# Fitting a nanobody to biotin carboxyl carrier protein

How does a binder grip a surface where oily and charged groups sit side by side? On the bacterial biotin carboxyl carrier protein of acetyl-CoA carboxylase, this site mixed prolines and aromatic rings with acidic and basic side chains. Covering the nonpolar parts risked cutting the neighbouring charges off from water.

Target: MSTMNAQLPGVFYRRPTPDHAPFVEVGGKVEPGQTIALIEVMKTYNEVKADRSGTVSRILLDDGDEVEAGQGIVEVDEV

Starting nanobody: EVQLQESGGGLVQAGGSLRLSCAASGSISGYLAVGWYRQAPGKQREVVAVILSSGSAIYVDSVKGRFTISRDNAKNTVYLQMNSLKPEDTAVYYCNVRKTWSADGQEWGKGTLVTVSS

Backbone model:
């Protein structure tokens, strides 16, 4: 089990828009390069990409939560 | 405020294809998301596909592999290529632009009807 962390401080979003399903959900698979979240920094929306493969075990933040650089955002059970 | 005009809807047999276009009256560069929603009779309007400001295209699961969204920033136009159409794709398709994560920055087109016959 490992944790993917935010690289930027800002406002966290787990989905691309309020009307869309989340990028990833608990029990879903992720692959390197896959978008897992957005972080808004000064009105610019930055995609957070997975850097490993696995099954998502937890999503640690919700839409609109503030996040700090280095803070954990998604836990993954690696294969 | 930009105005949006859809075109390309019509009647098509199952298995067929249609290409929708959405022309914006001004620049939509830098918007958080631009894309397509649809509303079937008796159902709530649902997201179909969006292009994020980063350029990534995001699709609802029911259309993945069949629909392709694209944009031409020089023409302020967004396209939806719909292949392998099914009767359940029958809906009014709306173009949408969203400037920020807030709902206040949204603009909608008037919609274009797509009917898929079996």
């Amino acid at each position: 089990m490992s944790t993917m962390n935010a690289q930027l401080p800002g406002v966290f979003y787990r989905r691309p828009t309020p009307d869309h399903a989340p990028f990833v959900e608990v029990g879903g698979k992720v692959e390197p390069g896959q978008t897992i979240a957005l972080i808004e920094v000064m009105k610019t929306y930055n995609e957070v990409k997975a850097d490993r493969s696995g099954t998502v075990s937890r999503i640690l933040l919700d839409d609109g939560d503030e996040v700090e650089a280095g803070q954990g955002i998604v836990e993954v059970d690696e294969v | 405020e930009v105005q949006l005009q859809e075109s390309g809807g019509g009647l098509v047999q199952a298995g067929g294809s249609l290409r929708l276009s959405c022309a914006a009256s001004g620049s939509i560069s830098g918007y958080l998301a631009v894309g397509w929603y649809r509303q079937a009779p008796g159902k709530q309007r649902e997201v179909v596909a969006v292009i994020l400001s980063s350029g990534s295209a995001i699709y609802v699961d029911s259309v993945k592999g069949r629909f392709t969204i694209s944009r031409d920033n020089a023409k302020n136009t967004v396209y939806l290529q719909m292949n392998s159409l099914k009767p359940e794709d029958t809906a009014v398709y709306y173009c949408n632009v969203r400037k920020t994560w807030s709902a206040d920055g949204q603009e909608w087109g008037k919609g274009t009807l797509v009917t898929v016959s079996s």

Every structure and every effect on binding described here was computed, not measured. Residues are numbered sequentially along each chain, without an antibody numbering scheme.

At the start, the nanobody's CDR2 lay against target residues P16, H20, F23 and E47, while its CDR3 met the R15 to D19 loop, Y13, Y45 and D63. A script chose the swaps, and each variant was built on and compared with the incumbent, the best design so far.

## 1. I58G

I58G left predicted affinity about the same. In CDR2, isoleucine had rested on target P16 and H20, whereas glycine only grazed H20. Binder V50 picked up both residues, which may have compensated. The starting design remained the incumbent.

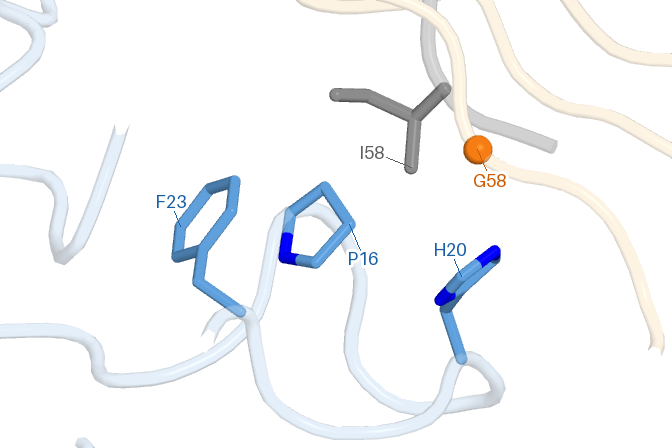
I58G beside target P16, H20 and F23, with the old side chain gray, the new one orange and target residues blue. The close-ups each come from a single predicted structure, whose polar contacts are dashed; the text follows the consensus of the predictions, so the two can differ.

## 2. L52D

The L52D variant was a far poorer predicted binder. This CDR2 leucine had covered target P16 and F23, and with aspartate no reliable binding arrangement emerged. A carboxylate probably suited those nonpolar rings badly, especially with the target's acidic E47 nearby.

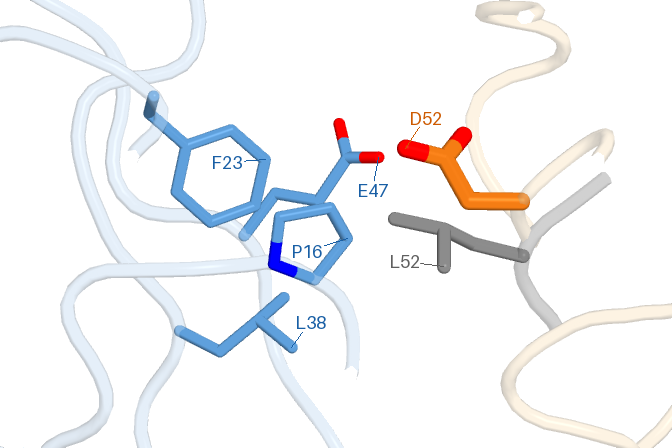
L52D with target P16, F23, L38 and E47.

## 3. W101R

With W101R, predicted affinity was lower. The CDR3 tryptophan had touched target Y13, R15, T17, P18, Y45 and D63, and its backbone had hydrogen-bonded to Y45. The arginine variant could not be placed with confidence, suggesting that the broad, rigid ring helped seat the loop.

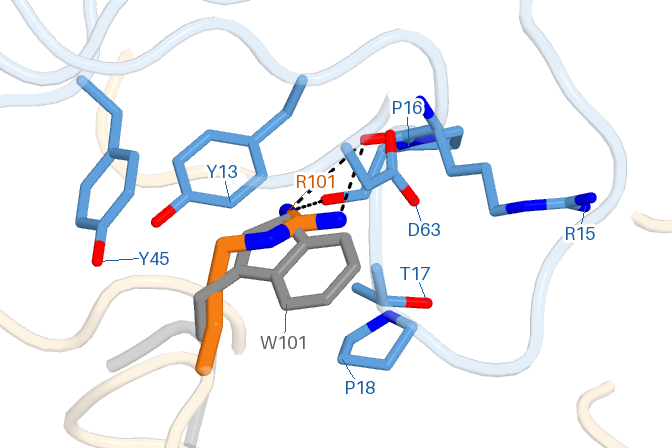
W101R among target Y13, R15, T17, P18, Y45 and D63.

## 4. G30S + S56T + W101R

G30S + S56T + W101R was expected to reduce affinity. Binder position 30 stayed off the target, and T56 kept serine's hydrogen bond to target E47 while adding packing. R101 formed a salt bridge with target D63 and hydrogen bonds to the R15 and P16 backbone, but lost the backbone bond to Y45. Given variant 3, losing tryptophan was the likeliest cause.

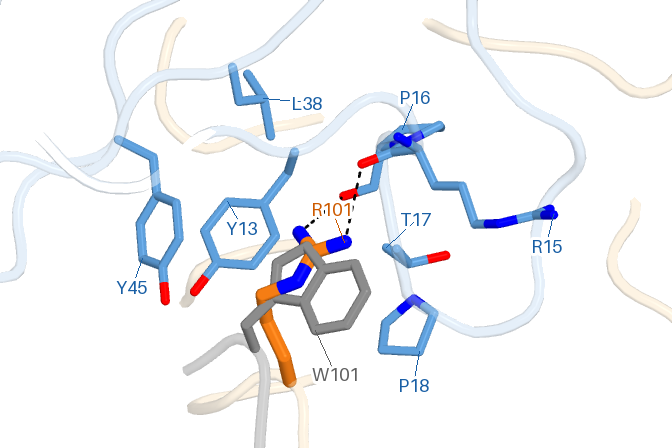
W101R near target Y13, R15, P16, T17, P18 and Y45.

## 5. L32F + S54D + Q106K

Combining L32F + S54D + Q106K gave a poorer predicted binder. In CDR1, F32 added target L38 to leucine's contact with Y45, while K106 in CDR3 lost a faint touch on target D19. In CDR2, D54 replaced a hydrogen bond to target E47 with a like charge, and binder L52 left P16 and F23. Repulsion was a plausible culprit, though untested alone.

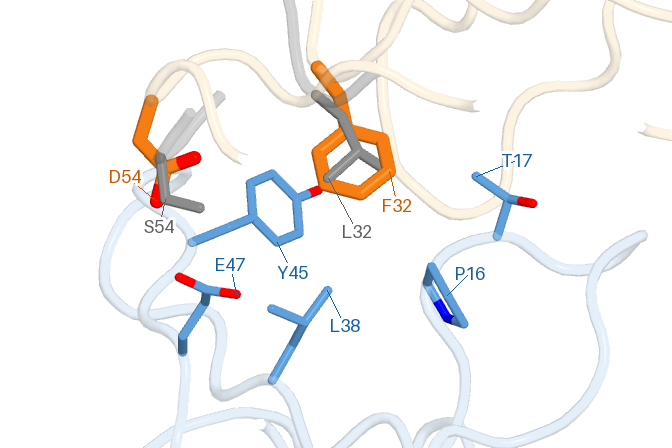
L32F and S54D with target L38, Y45 and E47.

## 6. L52S + T100P

Predicted affinity fell sharply with L52S + T100P, and the complex had no dependable geometry. Serine offered little to replace leucine's cover of target P16 and F23. Proline may also have distorted CDR3, where threonine had only brushed target Y45, so the blame could not be divided.

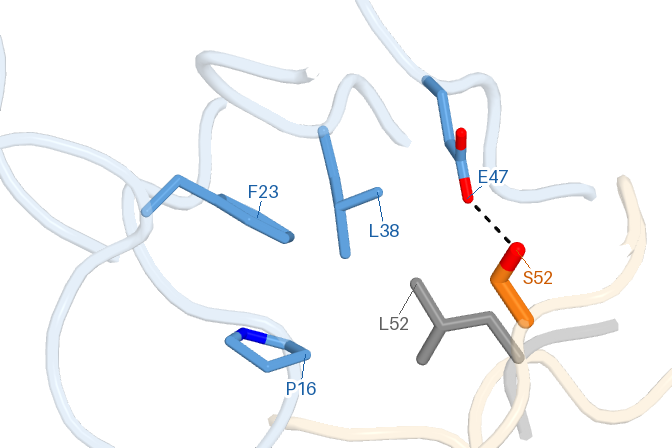
L52S with target P16, F23, L38 and E47.

## 7. Y59I + R98G

Y59I + R98G was expected to reduce affinity greatly, and its placement was uncertain. Y59 in CDR2 had hardly reached target H20, but R98 in CDR3 had lain against target T17 and P18 and paired with D19. Losing that salt bridge seemed the bigger cost, although neither swap was isolated.

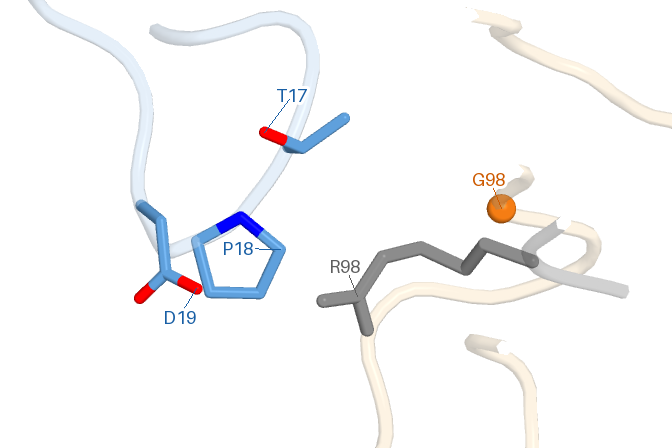
R98G beside target T17, P18 and D19.

## 8. I58V + T100F

I58V + T100F produced a better predicted binder. Valine kept target P16 and H20 and added F23. F100 traded threonine's marginal contact with target Y45 for packing on K43, whose hydrocarbon stem can suit an aromatic ring. Binder S56 gained hydrogen bonds to target T35 and K49, and binder L52 shifted from P16 to E47. Either swap could have been responsible, and both entered the new incumbent.

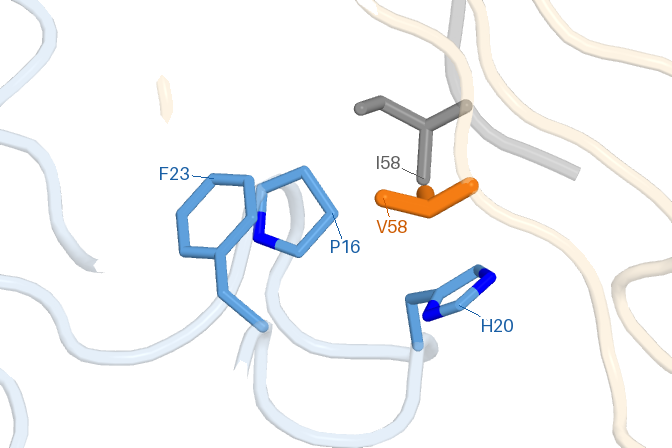
I58V with target P16, H20 and F23.

## 9. G30S

On its own, G30S made no appreciable difference to predicted affinity. Neither glycine nor serine held a lasting target contact at this CDR1 position, and the swap was not kept.

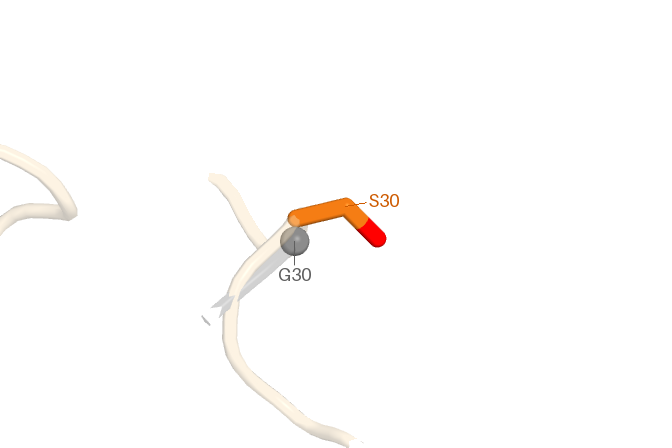
G30S, with no target residue close enough to be drawn.

## 10. L52W

Predicted affinity was much lower with L52W. Leucine had been touching target F23 and E47, but tryptophan lay on P16 and L38. Binder S56 lost its bonds to target T35 and K49, and binder V58 lost F23. The large ring apparently disturbed the rest of CDR2.

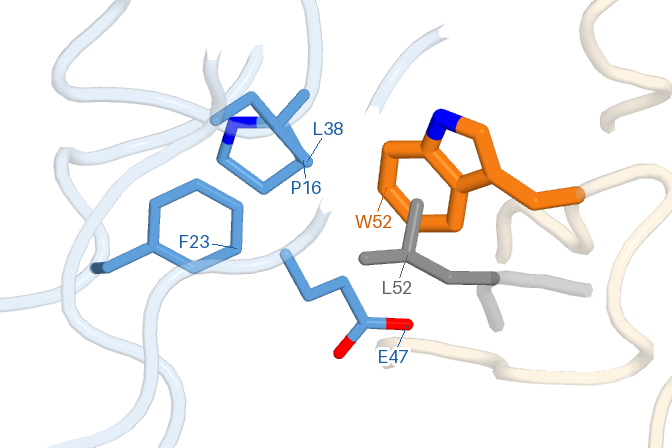
L52W among target P16, F23, L38 and E47.

## 11. V58N + W101R

V58N + W101R made a much poorer predicted binder, with no trustworthy model of the complex. Asparagine put a polar amide where valine had met target P16, H20 and F23, and arginine again displaced the tryptophan spanning target Y13, Y45 and the nearby loop. W101R had already hurt alone, leaving the share of V58N unclear.

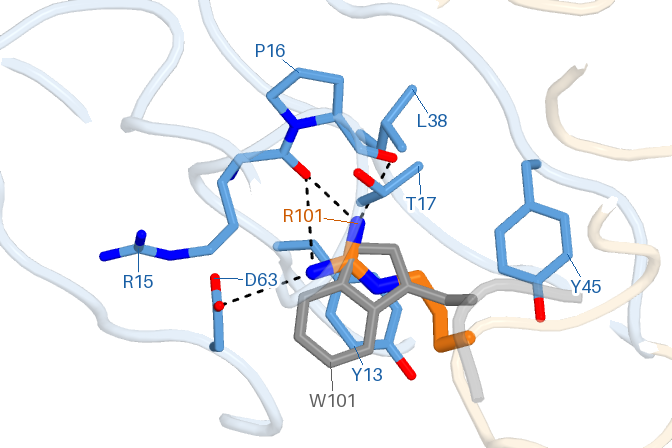
W101R with target Y13, R15, P16, T17, Y45 and D63.

## 12. A103G

A103G was expected to enhance affinity. This CDR3 position had no persistent target contact before or after, so contacts did not explain the gain. Glycine may have let the loop turn more easily. The variant became the incumbent.

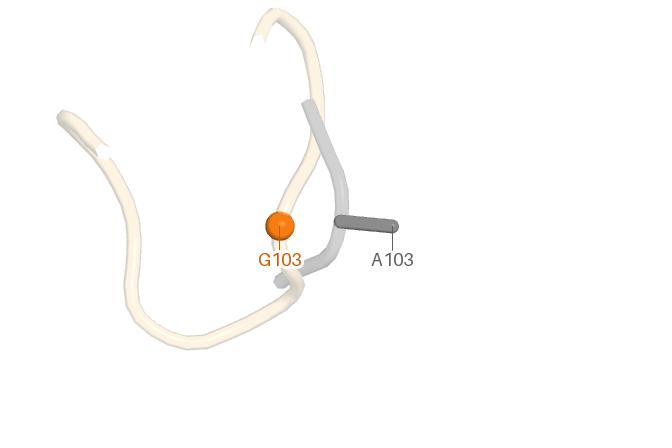
A103G, with no target residue near enough to show.

## 13. L52E

L52E lowered predicted affinity steeply. Glutamate kept target F23 and reached P16, but brought a negative charge close to E47, on which leucine had rested. Binder V58 also lost F23. As with aspartate, an acid seemed ill suited to this spot.

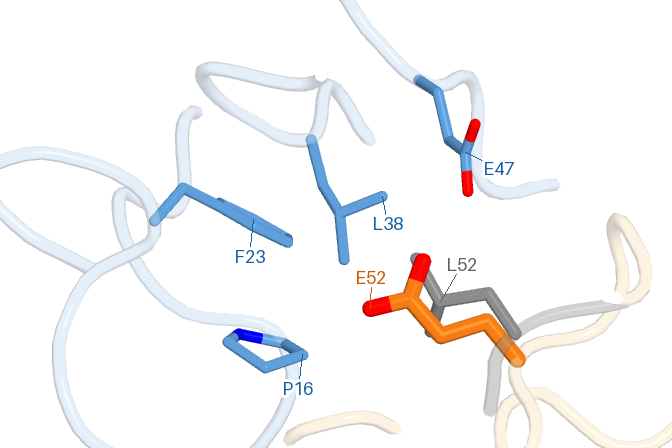
L52E near target P16, F23, L38 and E47.

## 14. R98S + W101M

The pair R98S + W101M was a far poorer predicted binder. S98 lost the salt bridge to target D19 and scarcely reached T17. M101 preserved much of tryptophan's packing, but lost target D63 and the hydrogen bond to the R15 backbone, for which its side chain has no donor. Both losses may have mattered.

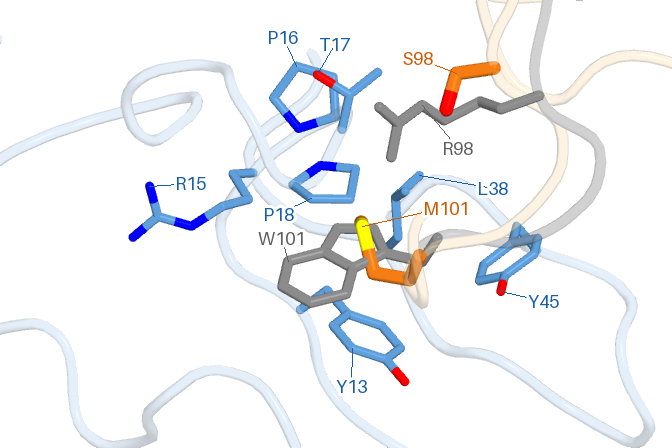
R98S and W101M with target Y13, R15, T17, P18 and Y45.

## 15. L52Y

L52Y was expected to reduce affinity by a wide margin. Tyrosine gave up leucine's contact with target E47, yet touched P16, F23 and L38 and hydrogen-bonded to the P16 backbone. These contacts did not account for the drop. As with tryptophan, the ring may have been too bulky.

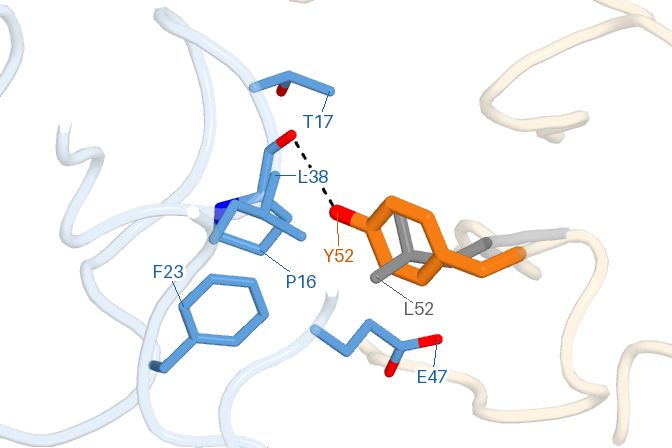
L52Y among target P16, F23, L38 and E47.

## 16. V34M + S53N + V58F

With V34M + S53N + V58F, predicted affinity was higher. Binder positions 34 in CDR1 and 53 in CDR2 had no stable target contact before or after. F58 kept valine's contacts with target P16, H20 and F23 and extended to T35, while binder L52 lost F23 and S56 lost its bond to target K49. The ring's wider coverage was a plausible source of the gain, but indirect help from the other swaps remained possible. All three were kept.

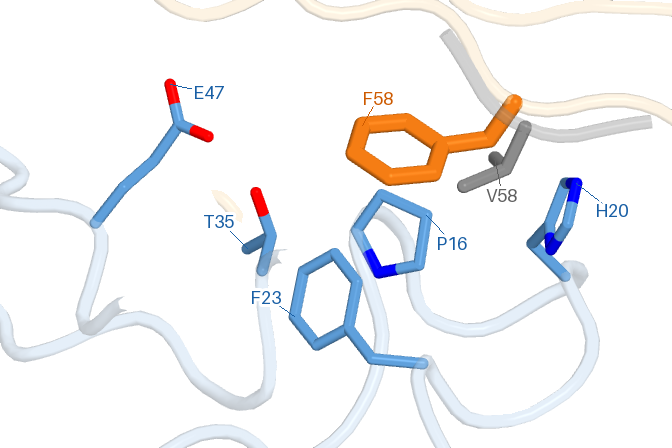
V58F with target P16, H20, F23, T35 and E47.

## What the target wants

Variant 16 was the best overall, a far better predicted binder than the start, with a confidently modelled interface. Relative to the start, it carried V34M + S53N + I58F + T100F + A103G.

Final nanobody: EVQLQESGGGLVQAGGSLRLSCAASGSISGYLAMGWYRQAPGKQREVVAVILNSGSAFYVDSVKGRFTISRDNAKNTVYLQMNSLKPEDTAVYYCNVRKFWSGDGQEWGKGTLVTVSS

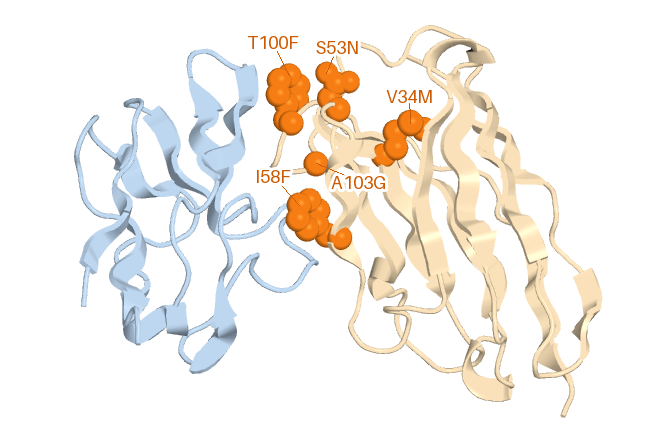
The whole final complex, with the target pale blue, the binder pale orange and side chains that differ from the start as orange spheres.

In CDR3, the predictions favored tryptophan at 101, spread between target Y13, Y45 and the R15 to P18 loop, and arginine at 98, paired with target D19. Every variant that replaced either fared worse, although 98 was never changed alone. Glycine helped at 103, and phenylalanine at 100, against target K43, arrived in a favorable pair.

In CDR2, they favored a medium-sized nonpolar side chain at 52, where no replacement matched leucine. Position 58 was more forgiving: it tolerated glycine and ended as phenylalanine over target P16, H20, F23 and T35. Serines at 54 and 56 gave target E47 neutral hydrogen-bond partners. Framework Y37 and V47, meeting target D19 and H20, were never varied.

The changes to avoid, by these predictions, were acids near target E47, large rings at binder position 52, and the loss of binder W101 or R98.